Researcher: How does a small helical protein hold on to a surface where greasy side chains, charges and backbone groups lie side by side? It has to cover the first without stranding the others. The target is the CRISPR-associated endoribonuclease Cas2 from Methanospirillum.

Target sequence: MLAWILYDITEDKIRNKIAALCKDYGFVRYQKSVFCGETEDRILKILVSKISDVMLAAEEKEDSVLIFTVCDTCMKNRLEVGKKLDPDSFKIPRLIIIG

Starting minibinder: SSERYFRALVGKIMYMLDQGASYEEIFAHLDAKQRALDAFYNRRRGGSPERRQALREAFASARRLVESLRAAQ

Predicted starting complex, target first:
Amino acid sequence: MLAWILYDITEDKIRNKIAALCKDYGFVRYQKSVFCGETEDRILKILVSKISDVMLAAEEKEDSVLIFTVCDTCMKNRLEVGKKLDPDSFKIPRLIIIG
Amino acid sequence: SSERYFRALVGKIMYMLDQGASYEEIFAHLDAKQRALDAFYNRRRGGSPERRQALREAFASARRLVESLRAAQ
């Protein structure tokens, strides 16, 4: 199941911190302010906590972050216009023995 | 790339968490896998410096993730 992270952050420095957090927790950028990835509840909870800490320190009333999960059926039934989404690009790579 | 290696490690961490592994078991697994890869590149002589660096970065990021999970419990 994929989790989606959408944000609207006023200050560039804070926005970059949010993006770095998303990357550090295994998410892949889809659009300028959109990340997606396969995740696990414990990982997601910690990421949310870290994002909350960053936003609380910034004290920007109009900043927001939206996080939701999308089931396989909902993803299958999605409607698209323009650039096509490849859901496999956000999935955890298959485990490969390296070396 | 470092990001691809890291995301593969995240997948293993998620699997181990799902199977009920302790954080200590997950750290031990990361240590063992990194040692195996280090030994592999010693035998291969002339392995890419970029690959070795990308792997070091990926394991460092994976350890930081597991530490964040442990610290939150």

Modeller: The starting design meets that surface mainly with helices 1 and 3. Every structure and outcome here is computed rather than measured, with each effect coming from a comparison of predicted interfaces. Edits are always in the binder, and each mutant is judged against the reference, the best design so far.

Researcher: What does R7D/A8S/K33E do?

Modeller: By the model, it is far less likely to bind and has no reliable pose. In the reference, R7 on helix 1 lies against target V28 and P93 and hydrogen bonds to the backbone of target S89 and K91. Aspartate is shorter and cannot donate those bonds, a plausible cause. A8 and K33 have little or no contact, but they change too and cannot be cleared.

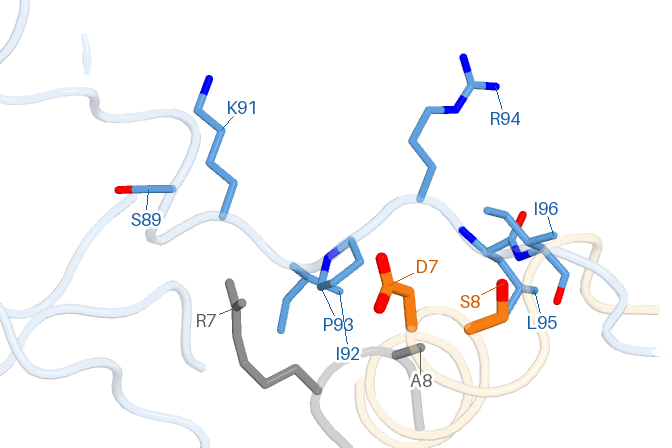
R7D and A8S laid onto the earlier pose near target S89, K91 and P93, with old side chains gray, new ones orange and target residues blue. Only one of the repeated predictions is pictured each time, with dashes for its possible hydrogen bonds; the text goes by what most predictions agree on, which may be fewer bonds.

Researcher: And R7I/F40S?

Modeller: The predicted chance of binding falls sharply, again without a dependable pose. Isoleucine offers carbon for packing but no side-chain donor for the target's backbone, so greasiness alone may not replace R7. F40, on helix 2, has no steady target contact, though losing its ring could disturb the binder's fold.

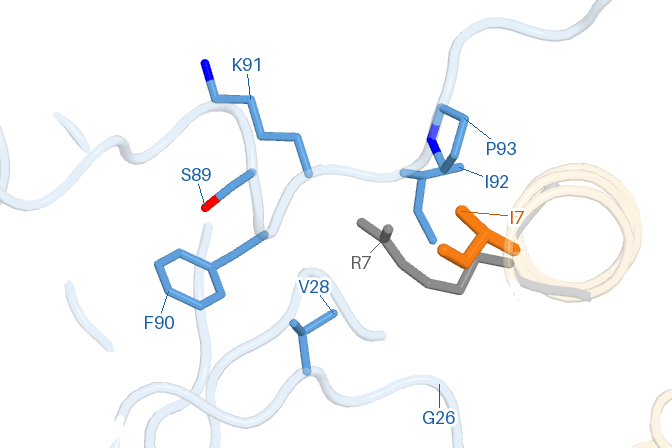
R7I laid onto the earlier pose, with target V28, S89, K91 and P93.

Researcher: How does M14D/L37F fare?

Modeller: It is much less likely to bind, and the model cannot place it with confidence. M14 on helix 1 nestles among target T39, E40, I43 and I92. Aspartate would put a negative charge beside E40 and two isoleucines, which looks costly. L37F also enlarges a helix 2 residue resting on target I98, so either edit could contribute.

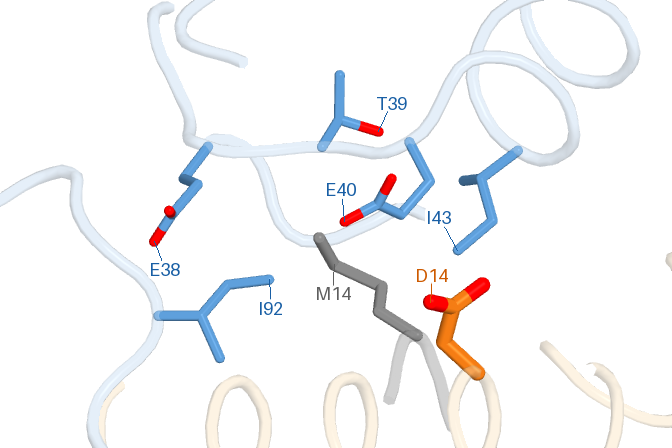
M14D with target T39, E40, I43 and I92.

Researcher: What about S61A alone?

Modeller: The model rates it more likely to bind, and it becomes the reference. Neither serine nor alanine at this helix 3 position touches the target steadily. Elsewhere, binder R4 gains packing on target L95 while binder L69 loses it on target R42. Alanine favors helices and may steady this one, but the contacts do not explain the gain.

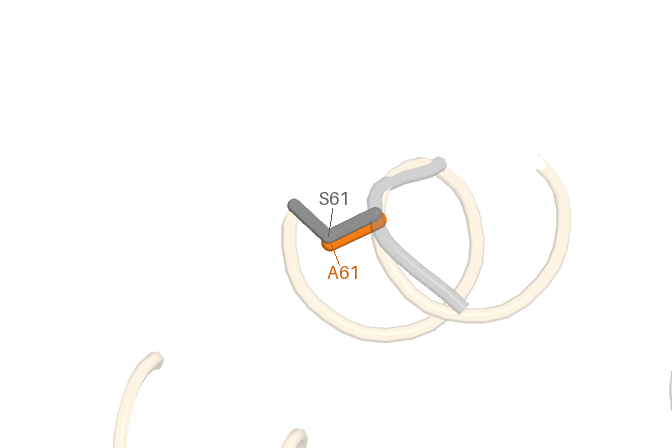
S61A, with no target residue close enough to draw.

Researcher: What happens with R7L/L9H/L17E?

Modeller: Binding becomes far less likely in the prediction, and no trustworthy pose emerges. Three helix 1 contacts are altered: R7's backbone hydrogen bonds, L9's packing on target I97, and L17's packing on target R42. Glutamate might seem a good partner for that arginine, but it does not rescue this combination. All three replacements of R7 accompany a lost pose, which is suggestive, although none comes alone.

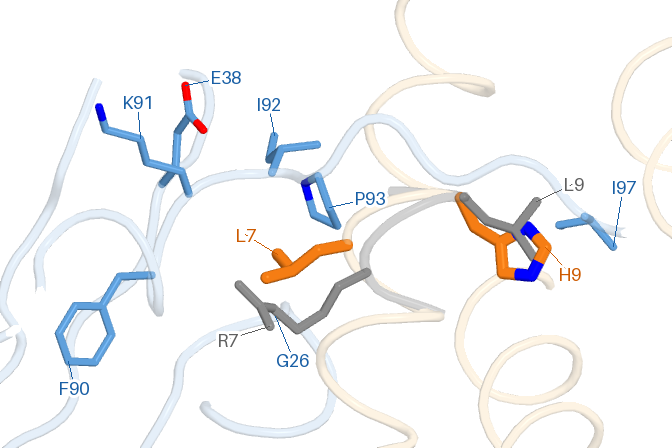
R7L and L9H with target G26, K91, P93 and I97.

Researcher: And F6V/L17M/K33R?

Modeller: This mutant is more likely to bind, by the model, and all three edits carry forward. The smaller V6 still sits on target D24. M17 keeps the packing on target R42 without L17's backbone hydrogen bond, and R33 grazes target I96 and I98.

Binder E3 gains a salt bridge to target K23 and R7 gains packing on target G26. Meanwhile binder R4 and Y5 leave target L95, and binder S68 loses its hydrogen bond to target Y25. A smaller residue 6 may let helix 1 settle differently, but no edit can take sole credit.

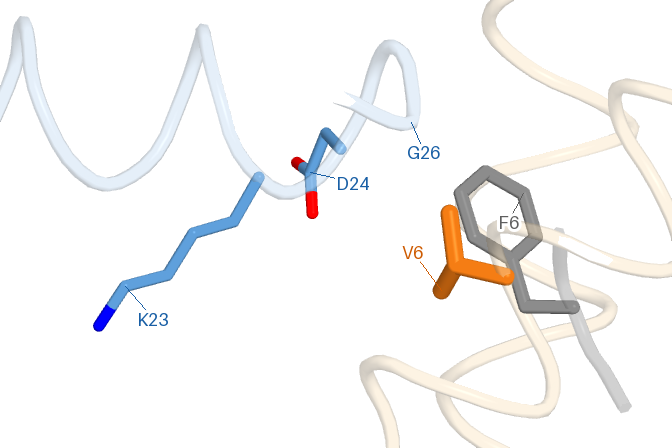
F6V with target K23, D24 and G26.

Researcher: What comes of A8I/R52Q/S68G?

Modeller: It comes out less likely to bind in the model, so the reference stays. Residue 8 trades packing on target I96 for I98, and residue 52 on helix 3 has no steady contact either way. S68 rests on target I46, which glycine only brushes. The contacts do not settle which edit is responsible.

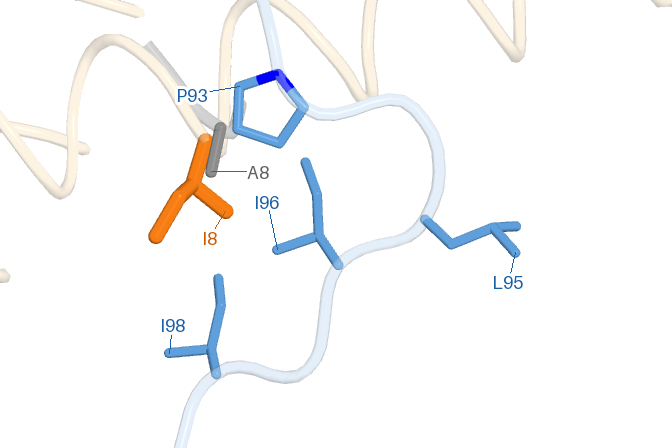
A8I with target P93, L95, I96 and I98.

Researcher: How about R4L/M17A?

Modeller: The model makes it far less likely to bind. Residue 4 only skims target P93, before and after. The clearer change is at 17, where alanine hardly reaches the target R42 that methionine lies against. Binder D18 also ends up near the like charge of target E40, and binder L69 loses target I43. I infer that position 17 needs a longer nonpolar side chain, though R4L may contribute.

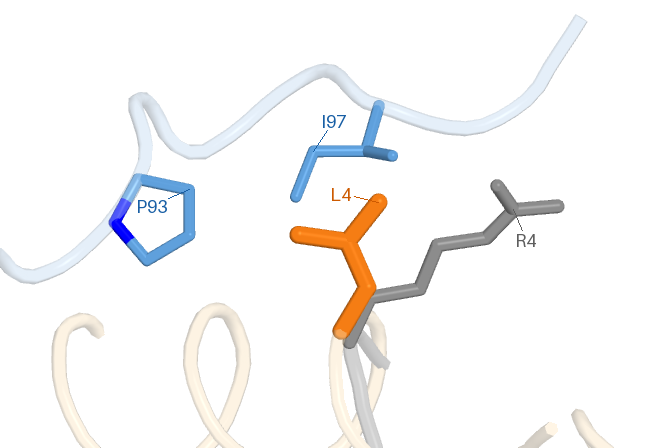
R4L with target P93 and I97.

Researcher: What does L37V/L69E give?

Modeller: A large drop in the predicted likelihood of binding, with no reliable pose. L69 on helix 3 covers target R42, I43 and I46. Glutamate could in principle pair with the arginine, but would press a charge against two isoleucines. Valine also shortens the residue that meets target I98, so the effects cannot be separated.

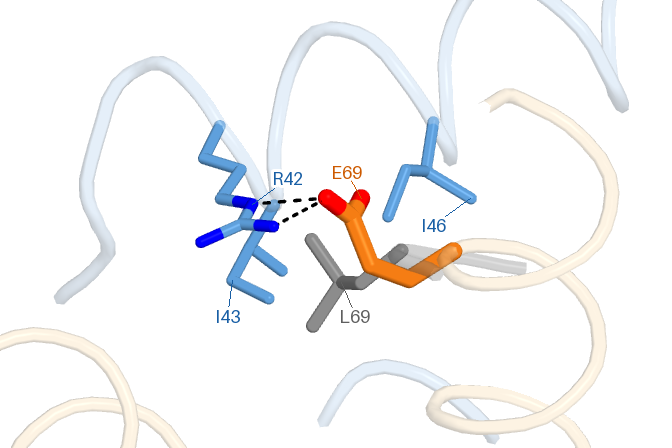
L69E with target R42, I43 and I46.

Researcher: And Y15N/F27L?

Modeller: Here the model finds binding more likely, and the mutant takes over as the reference. Y15 on helix 1 has no steady contact, whereas N15 just reaches target R94. Residue 27 on helix 2 stays off the interface. A small polar amide suits an arginine neighbor, but so faint a contact explains little.

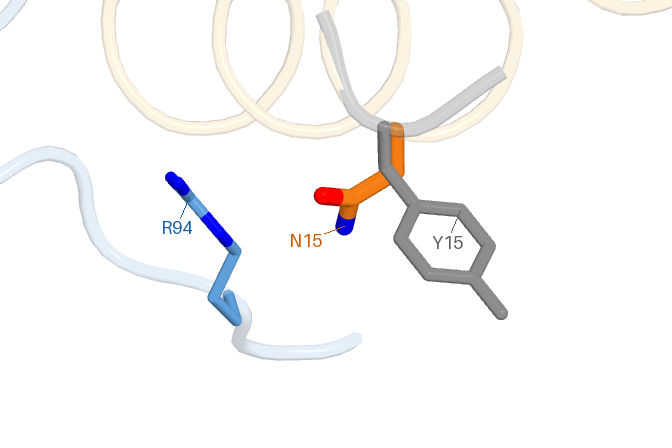
Y15N with target R94.

Researcher: What about H29V/S68G?

Modeller: It is about as likely to bind as the reference, by the model, and is not kept. Residue 29 on helix 2 makes no steady contact in either form. S68 now only grazes target Y25, I46 and K50, so glycine, which still brushes I46, probably has little to lose. Binder R7 adds packing on target I92 without a net benefit.

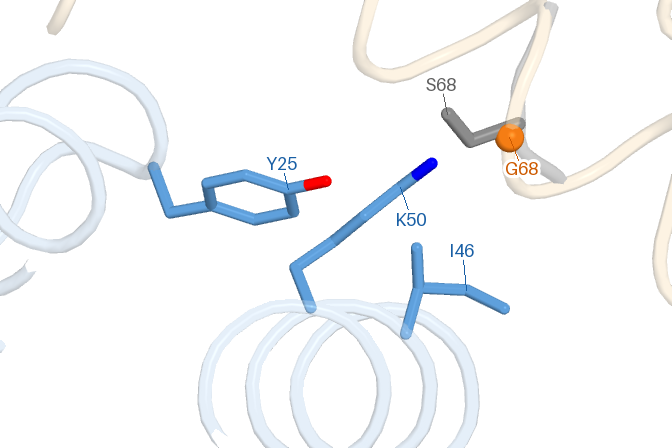
S68G with target Y25, I46 and K50.

Researcher: Does K12Q alone change anything?

Modeller: The predicted likelihood of binding is essentially unchanged, and the reference stands. Neither side chain at this helix 1 position holds a steady contact, so the charge seems dispensable. Binder R33 gains a hydrogen bond to the backbone of target I97, while binder V10 loses its packing on target I92.

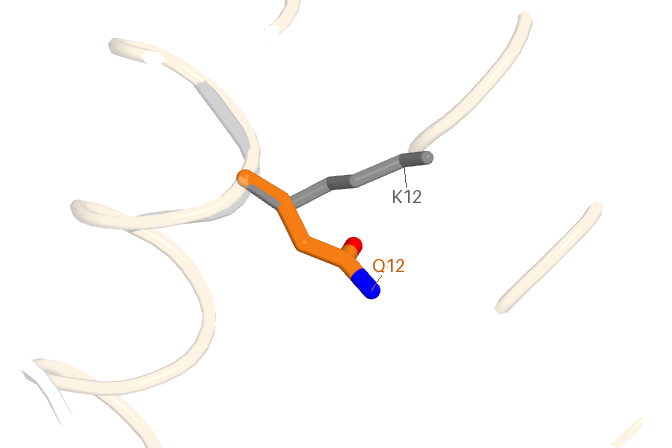
K12Q, with no target residue near enough to draw.

Researcher: How does A8I/L9N do?

Modeller: It is more likely to bind, according to the model, and becomes the reference. A8 lightly touches target P93 and L95, and I8 lightly touches P93 and I97. Residue 9 has no steady contact before or after. Binder N15 gains a hydrogen bond to target R94, although binder L37 loses target I98 and binder L65 loses target I43.

The new bond may help, but the cause is unclear. A8I also appears in an earlier mutant that fares worse, so its value may depend on the other edits.

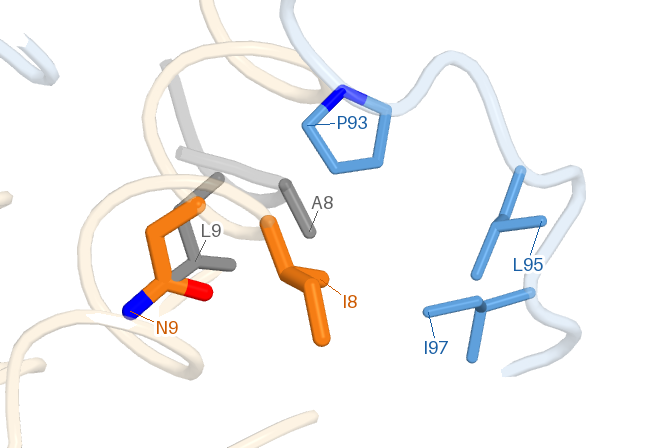
A8I and L9N with target P93, L95 and I97.

Researcher: And A39D/S68G?

Modeller: The model sees it as neither more nor less likely to bind, so it is left behind. Residue 39 on helix 2 has no steady contact with or without the charge. Glycine again reduces light touches on target Y25, I46 and K50 to I46 alone, and binder L65 regains target I43. With two neutral results, S68G looks an unlikely sole cause of the drop with A8I/R52Q/S68G, though the reference differs.

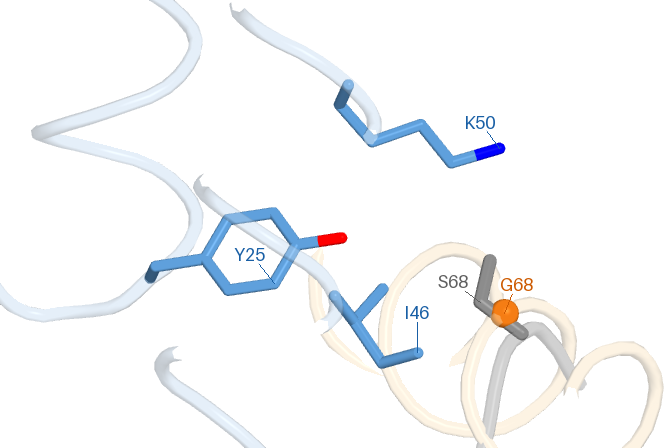
S68G beside target Y25, I46 and K50.

Researcher: What does K12Q do on this reference?

Modeller: Binding is about equally likely in the prediction, and lysine stays. K12 grazes target I96, while Q12 packs against target I97. That firmer contact earns nothing evident, suggesting that position 12 is peripheral.

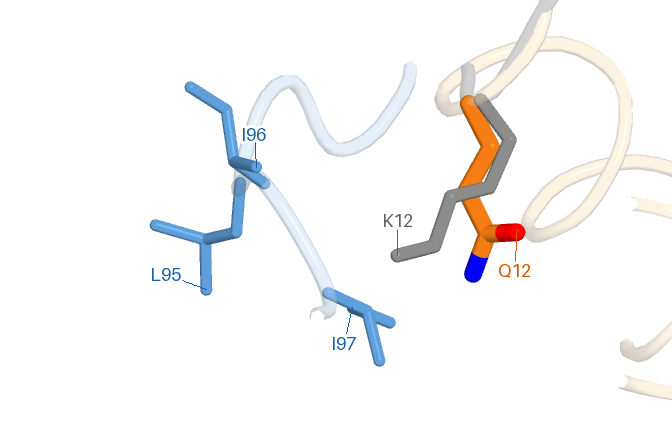
K12Q with target L95, I96 and I97.

Researcher: And V6A/S68W?

Modeller: By the model, that pair is less likely to bind, and it is not adopted. A6 still meets target D24. Tryptophan turns serine's light touches into packing on target Y25, I46 and K50. Binder V10 gains target Y25 and binder L65 gains target I43 and I46, but binder M14 loses target R94. The bulky ring may shift the binder, or alanine may be too small. Either way, more contact need not mean a better prediction.

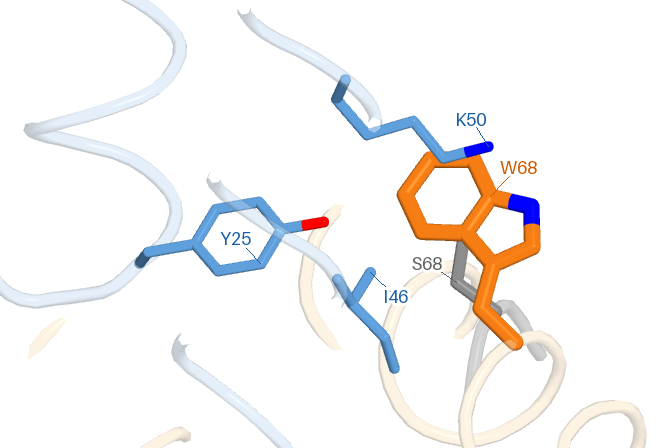
S68W with target Y25, I46 and K50.

Researcher: Which design is best overall?

Modeller: The one carrying S61A, F6V/L17M/K33R, Y15N/F27L and A8I/L9N. By the model, it is far more likely to bind than the start, and its predicted interface is confident.

Final sequence: SSERYVRINVGKIMNMMDQGASYEEILAHLDARQRALDAFYNRRRGGSPERRQALREAFAAARRLVESLRAAQ

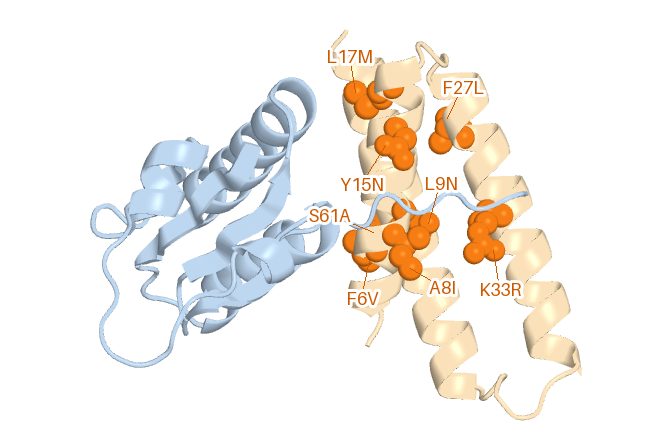
The final complex, with the target pale blue, the binder pale orange and side chains that differ from the start as orange spheres.

Researcher: So what does this target want from a binder?

Modeller: The predictions favor arginine at binder position 7, donating hydrogen bonds to the backbone of target G26, S89 and K91. They favor nonpolar side chains beside it: V10 on target I92, M14 between target I43 and I92, and methionine or leucine at 17 along target R42. From helix 3, L65 covers target Y25 and L69 covers target R42, I43 and I46.

Around these, the favored design has complementary polar pairs. Binder E3 meets target K23, binder R64 joins V6 and A61 at target D24, and binder N15 and D18 meet target R94. Binder position 12 takes lysine or glutamine, and 68 serine or glycine.

The predictions argue against replacing R7, putting acids at 14, 17 or 69, shrinking 17 to alanine, and pairing a tiny residue 6 with a bulky 68. Each warning comes from combined edits, so it is an inference about the individual position.